Interviewer: The target is a MarR family DNA-binding transcriptional regulator from Actinomycetes, or possibly one domain of it: MSEDLSRLLADKPSLLQRAPLTLSLLALARTLHGVVAERLLTLDLYPGQELILMRLFDQDDQIQTSLQQSIGLDHSTLSRSIRRMQDAGLVNRRPDERDKRAMIVSLTPAGRALQPRLAEIWEQLEALTVATLGQDDEDGLRKALEALERALATARRKNA

The starting design is a 92-residue minibinder: GITPEELIEKVKAALLKRFGIKVVGKKVIADTRYFTAGSYGEVINAAQREFNKLLKEHGLSPEDIKKAEELLDELSAILKEFHKKLLKAENQ

Backbone model:
Amino acid sequence: MSEDLSRLLADKPSLLQRAPLTLSLLALARTLHGVVAERLLTLDLYPGQELILMRLFDQDDQIQTSLQQSIGLDHSTLSRSIRRMQDAGLVNRRPDERDKRAMIVSLTPAGRALQPRLAEIWEQLEALTVATLGQDDEDGLRKALEALERALATARRKNA
Amino acid sequence: GITPEELIEKVKAALLKRFGIKVVGKKVIADTRYFTAGSYGEVINAAQREFNKLLKEHGLSPEDIKKAEELLDELSAILKEFHKKLLKAENQ
Repeated sequence: MSEDLSRLLADKPSLLQRAPLTLSLLALARTLHGVVAERLLTLDLYPGQELILMRLFDQDDQIQTSLQQSIGLDHSTLSRSIRRMQDAGLVNRRPDERDKRAMIVSLTPAGRALQPRLAEIWEQLEALTVATLGQDDEDGLRKALEALERALATARRKNA
Repeated sequence: GITPEELIEKVKAALLKRFGIKVVGKKVIADTRYFTAGSYGEVINAAQREFNKLLKEHGLSPEDIKKAEELLDELSAILKEFHKKLLKAENQ
């Protein structure tokens, strides 16, 4: 058992012993989010801004509400993130001429220049995962995660 | 009602309670033995979520919301620079 997992178990009450796989998944997700955030910090990004950038790398000049829907952030959180990116010189906003209520978000040259650096971050994280897992373990893990994701999505809909 | 400044102080209080970090002026006071660059995402996201919660709990004018967002930007920048320093220290 890794030192990090042991620390989490030692800091929690006996409920950890009732759901060890669930708590391992939560710990892994927390660790992964921390690693991603650390790498984003080297690019002077706030967490979440990479999601906006990646959508714009695929399709620039998007309506702000379309970005909101595709990323799944609430309106105020997305709007604040875009404003910060504009203040940092990564994006621009302009009203849509055909619908003045809509704001179009576009990459600046500085924002576009982040694309290869973000690609490196994702490639390095993927390479770390592959180097840690054998190829058979990678396939097995991928299938298990996909199955769990489907089951959890179903359970969430039933409780909604 | 609550002023923009009071709202940001409540955000700072939530960060102190959850993470043990205190922001005074432009400085961060924290027990750095327990903080790493890996906590950056948690701290920034917590500040954002607490801010959103407080905005929903308190009806601020559009002008006051704009001021509160400016103060959140300042706080977020201070926290980002703090975590950059932690990252440099970890890589030494």

Where do they meet?

Designer: Binder helices 2 and 3 cover a hydrophobic patch formed by target A37, L41, Y46 and P47. Around it lie the target's acidic E38 and D44 and its basic R80, R83 and R84. All structures and binding outcomes here are computed, not measured.

Interviewer: What does Y40→K + I44→W do to the binder?

Designer: Predicted binding is greatly reduced, with no reliable bound arrangement. Both original helix 2 residues rest on target Y46 and P47, and binder Y40 also touches target A37 and L41 and hydrogen-bonds to the L45 backbone. Added charge or bulk may suit this patch poorly.

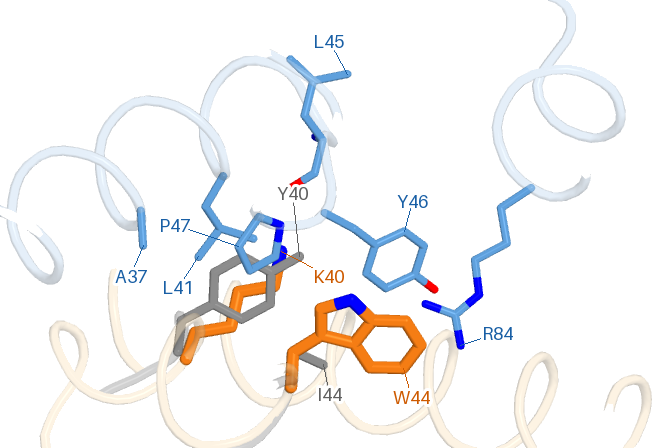
Y40→K + I44→W overlaid on the earlier pose near target L41, Y46 and P47, with old side chains gray, new ones orange and target residues blue. Dashes in these pictures mark polar contacts in a single prediction; the text follows the consensus of the predictions, so the two can differ.

Interviewer: And H83→I + K84→V, on helix 3?

Designer: That variant ranks far worse, and its placement is uncertain. H83 only grazes target L41, while K84 lies against it and forms a salt bridge with target D44. Valine lacks that reach and charge, and both replacements are beta-branched, which may strain the helix.

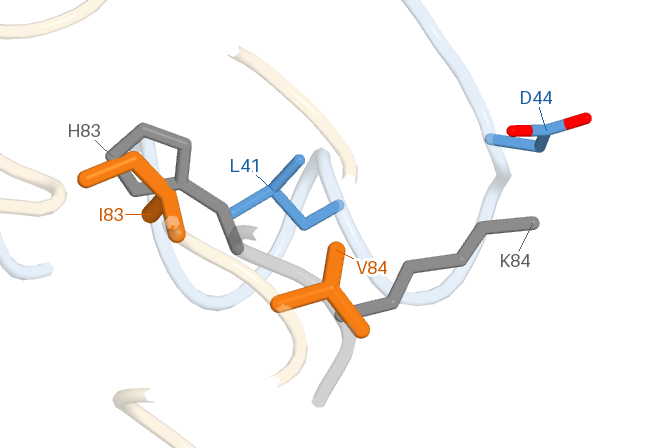
H83→I + K84→V beside target L41 and D44.

Interviewer: How about F51→Y + E69→Q?

Designer: Predicted affinity falls sharply, and the binder finds no convincing position. Originally, F51 on helix 2 leans on target R80, and E69 on helix 3 pairs with target R80 and R83. The lost charge or the added hydroxyl could be responsible.

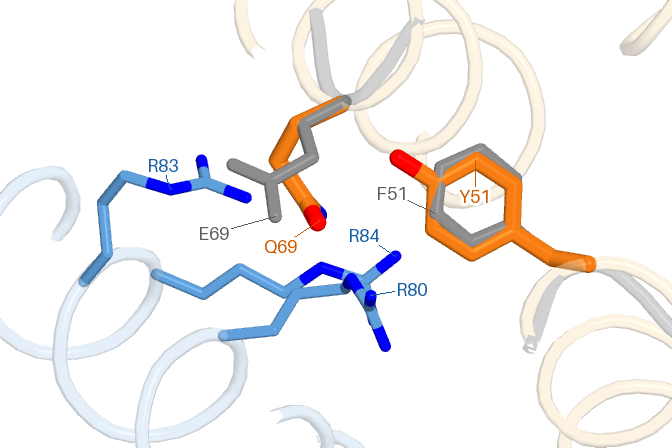
F51→Y + E69→Q overlaid on the earlier pose near target R80, R83 and R84.

Interviewer: What about A37→Y + G41→L, on helix 2?

Designer: It underperforms in silico, so the starting design remains the current lead. Leucine reaches target H33 and P47, but tyrosine loses the alanine's contact with target E38. This stretch may prefer small residues.

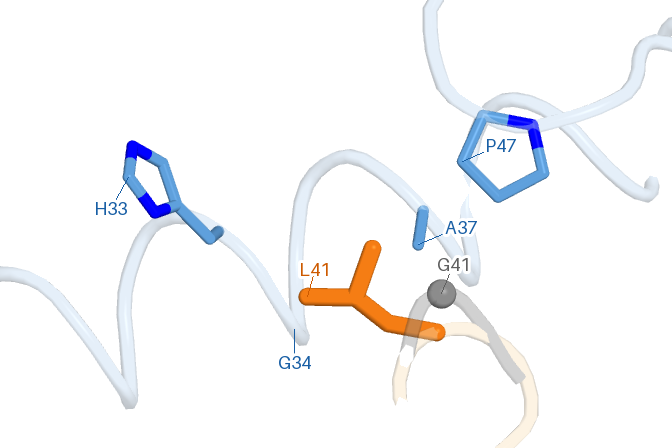
G41→L near target H33, G34, A37 and P47.

Interviewer: And S76→F + L87→Y, on helix 3?

Designer: Predicted binding is improved, and this becomes the current lead. Phenylalanine gives up serine's hydrogen bond to target R84 and lies against target Y46 and R84. Tyrosine settles onto target E38 and T42, which leucine hardly reaches. Broader packing probably helps, though neither substitution can take sole credit.

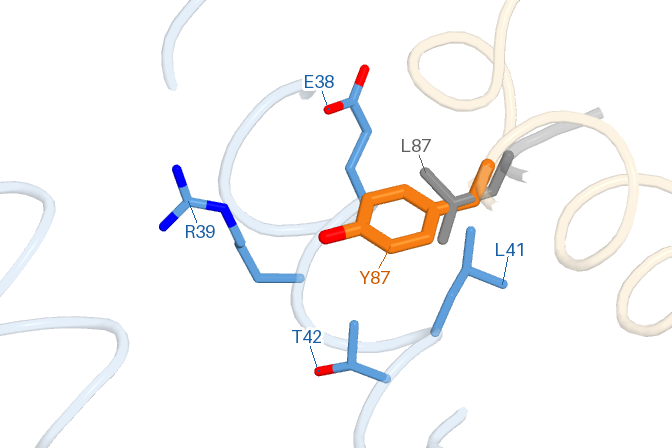
L87→Y beside target E38, L41 and T42.

Interviewer: On that lead, what does I44→F + K80→F do?

Designer: It is expected to hurt badly. F44 touches target Y46 as well as P47, and F80 on helix 3 adds target L41. However, lysine's salt bridge to target D44 disappears, as does binder A77's backbone hydrogen bond to target Y46. The extra rings may crowd this loop.

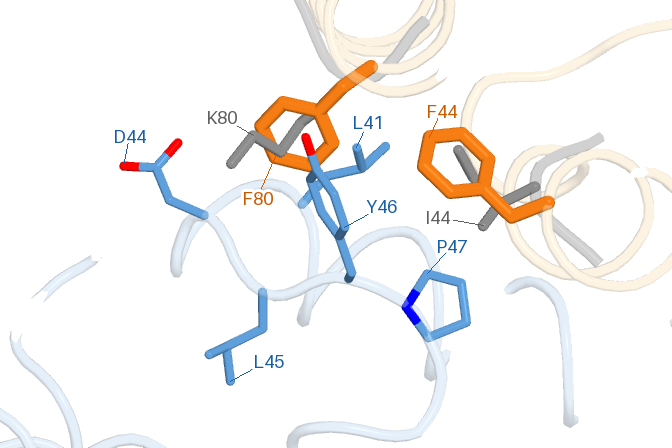
I44→F + K80→F around target L41, D44, Y46 and P47.

Interviewer: How does F35→I + Q48→E fare?

Designer: It outperforms the current lead in silico, and both substitutions carry forward. On helix 2, E48 keeps glutamine's contact with target T77 and adds salt bridges to target R80 and R84. Charge matching is a plausible reason. Binder loop position 35 has no lasting target contact either way, but could contribute indirectly.

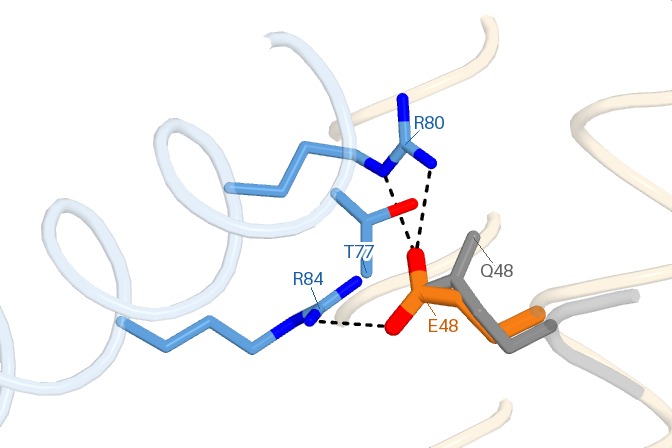
Q48→E beside target T77, R80 and R84.

Interviewer: What happens with A37→F + Y87→K?

Designer: Predicted affinity falls. Lysine replaces tyrosine's packing against target E38 and T42 with a salt bridge to E38, while phenylalanine loses even alanine's faint contacts. Binder G38's backbone hydrogen bond to target E38 also goes. The new charge pair apparently cannot compensate.

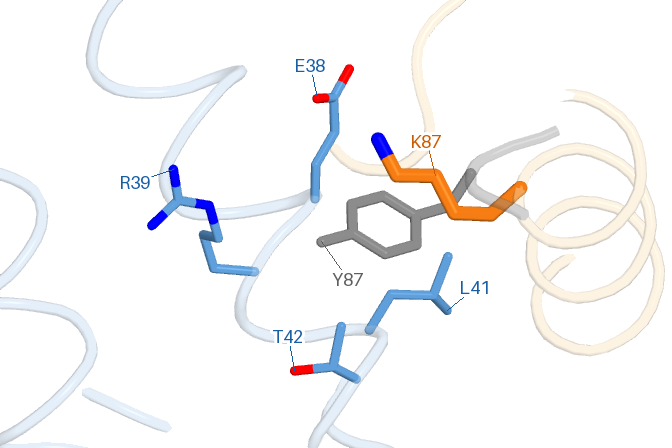
Y87→K near target E38 and T42.

Interviewer: And G38→F + Y40→V, on helix 2?

Designer: That ranks far worse. Phenylalanine reaches target T31, G34 and V35, but glycine's backbone hydrogen bond is gone. Of tyrosine's partners, valine keeps only target L41. Uncovering the hydrophobic patch may outweigh any gain beside it.

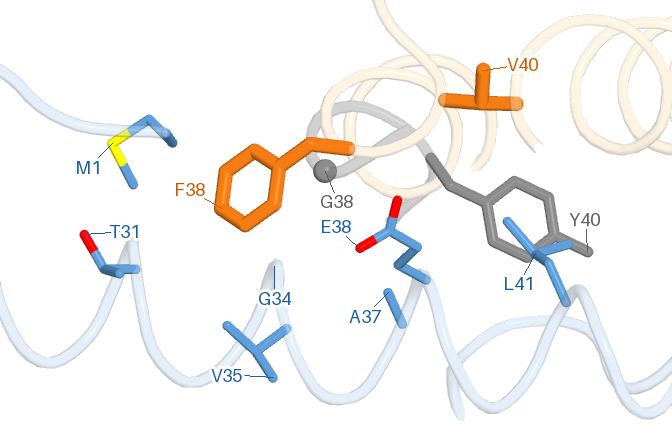
G38→F + Y40→V near target T31, G34, V35 and L41.

Interviewer: What about E48→Q + N52→H?

Designer: Predicted binding is reduced. Glutamine still touches target T77 but forfeits the salt bridges to target R80 and R84. One helical turn along, histidine loses asparagine's hydrogen bonds to target T77 and R80 and merely skims the surface. Either loss could matter.

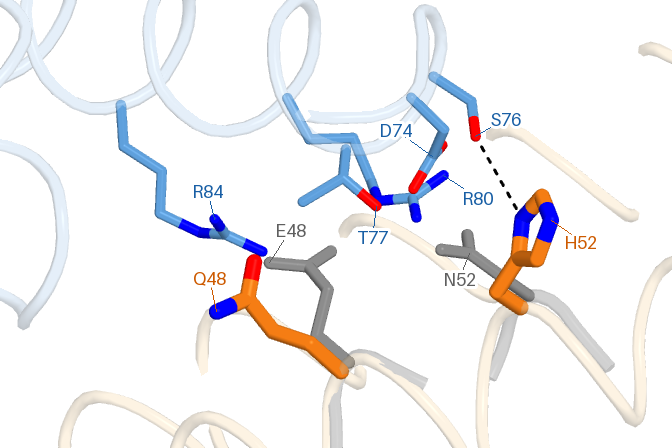
E48→Q + N52→H facing target T77, R80 and R84.

Interviewer: And R49→L + E90→L?

Designer: Predicted binding is essentially unchanged, so the current lead stays. Helix 2 loses R49's salt bridge to target E3, while helix 3 sheds E90's like-charge approach to target E38. These effects may cancel, or both may be small.

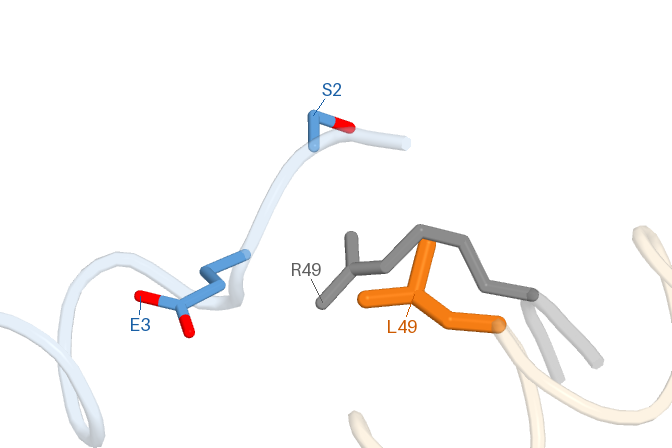
R49→L near target S2 and E3.

Interviewer: How does R49→N + N52→D compare?

Designer: It ranks about the same and is not kept. N49 touches target E3 without the salt bridge. D52 retains the hydrogen bond to target T77 and pairs with target R80, but repulsion from target D74 may offset that attraction.

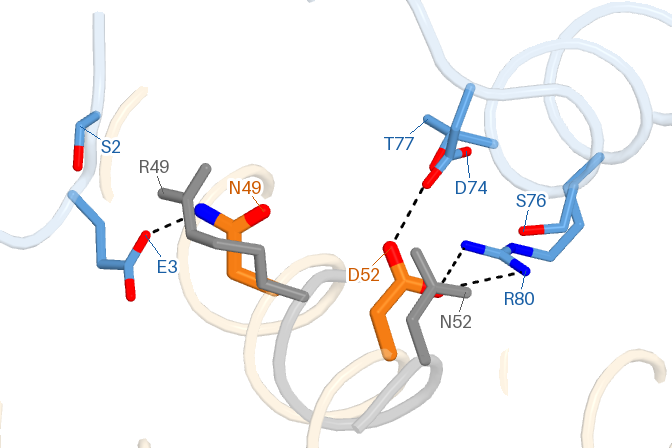
R49→N + N52→D near target E3, D74, T77 and R80.

Interviewer: What does Y40→M + E48→A do?

Designer: Predicted affinity falls steeply, leaving no trustworthy pose to inspect. Methionine lacks the ring and hydroxyl that tyrosine presents to the target's L45–P47 loop, and alanine cannot pair with target R80 or R84. Both regions are probably weakened.

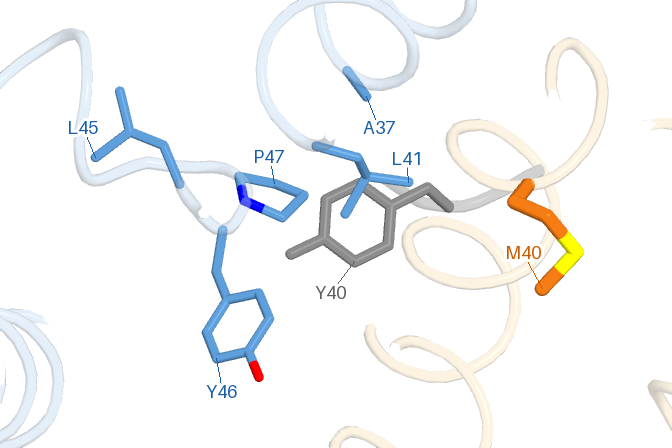
Y40→M beside target L41, L45, Y46 and P47.

Interviewer: And R49→V + F76→M?

Designer: It is roughly level in silico with the current lead, which stays. Methionine contacts target Y46 and R84 as phenylalanine does, suggesting that a ring is optional there. Valine gives up the salt bridge to target E3, again at little apparent cost.

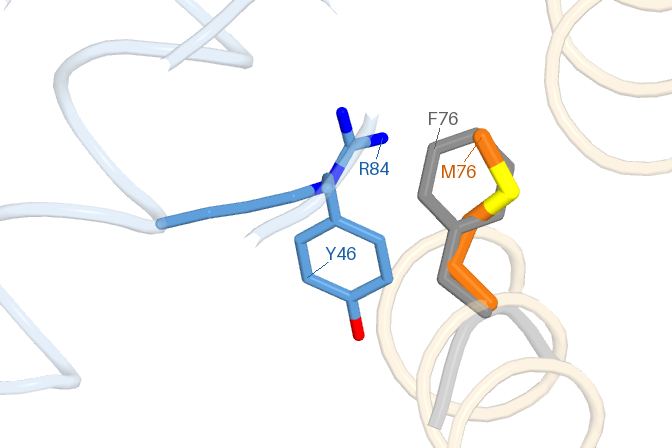
F76→M against target Y46 and R84.

Interviewer: What about Y40→F + L72→P?

Designer: Predicted binding is severely reduced, and no dependable complex emerges. Phenylalanine lacks a hydroxyl to offer the backbone of target L45. L72 only brushes target R80 and R84, but proline could disrupt binder helix 3, so the hydroxyl's own worth remains unclear.

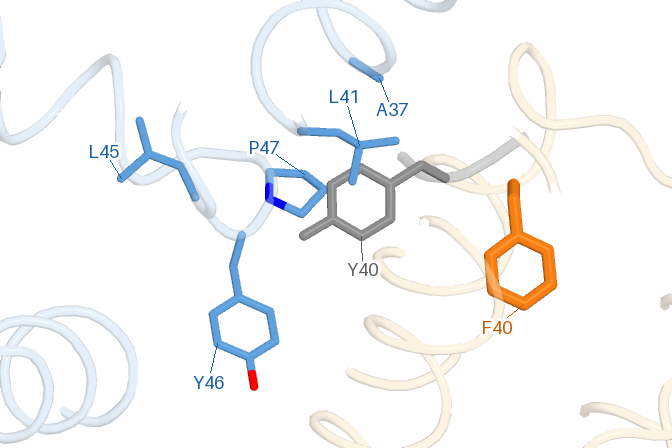
Y40→F near target L41, L45, Y46 and P47.

Interviewer: How does N52→D + K80→M fare?

Designer: Predicted affinity holds about steady, and neither substitution is kept. D52 again sits near both target R80 and D74. Methionine loses lysine's salt bridge but lies along target D44, L45 and Y46, so flexible packing may stand in for charge.

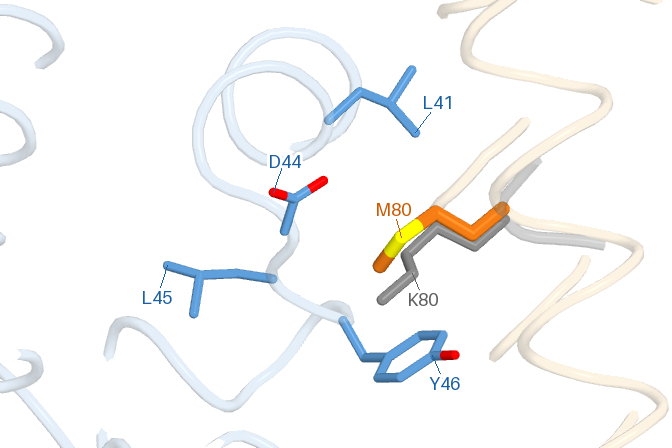
K80→M beside target D44, L45 and Y46.

Interviewer: And K80→M + Y87→L?

Designer: This variant ranks about level with the current lead. Methionine makes the same loop contacts, and leucine rests on target E38 and L41 rather than E38 and T42. Tyrosine therefore seems dispensable at binder position 87, at least alongside M80.

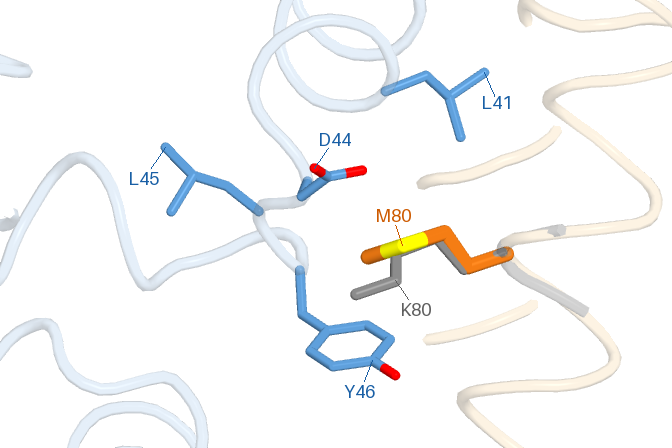
K80→M near target L41, D44, L45 and Y46.

Interviewer: Which design ranks best overall?

Designer: The one carrying F35→I + Q48→E + S76→F + L87→Y. It ranks far better than the start and has a confidently predicted interface: GITPEELIEKVKAALLKRFGIKVVGKKVIADTRYITAGSYGEVINAAEREFNKLLKEHGLSPEDIKKAEELLDELFAILKEFHKKLYKAENQ

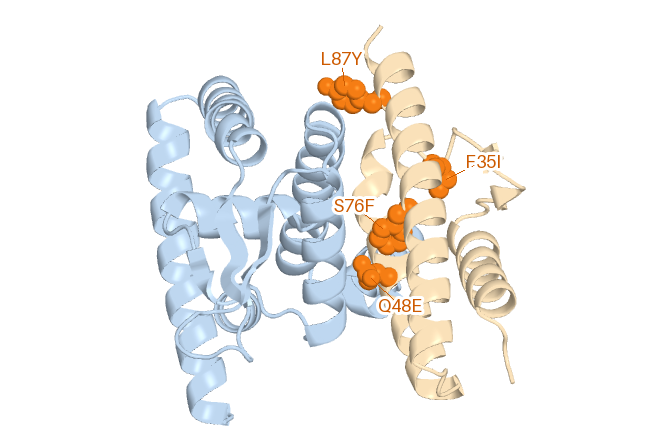
The final complex, with the target pale blue, the binder pale orange and side chains changed from the start as orange spheres.

Interviewer: So what does this target want from a binder?

Designer: The predictions favor covering its hydrophobic patch and matching its arginines, although paired substitutions leave individual contributions uncertain. Binder Y40 and I44 cover the patch, supported by K84 at target L41 and D44. Binder position 76 suits a large hydrophobic side chain, either phenylalanine or methionine. Facing target R80, R83 and R84, the preferred binder has acidic E48, E69 and D73, with F51 for packing and asparagine or aspartate at 52 for hydrogen bonding.

Binder position 49 appears permissive, 80 accepts lysine or methionine, and 87 accepts tyrosine or leucine. The predictions disfavor variants that replace Y40, neutralize E48 or E69, add bulky rings at 37, 38, 44 or 80, or put proline or adjacent beta-branched residues into helix 3.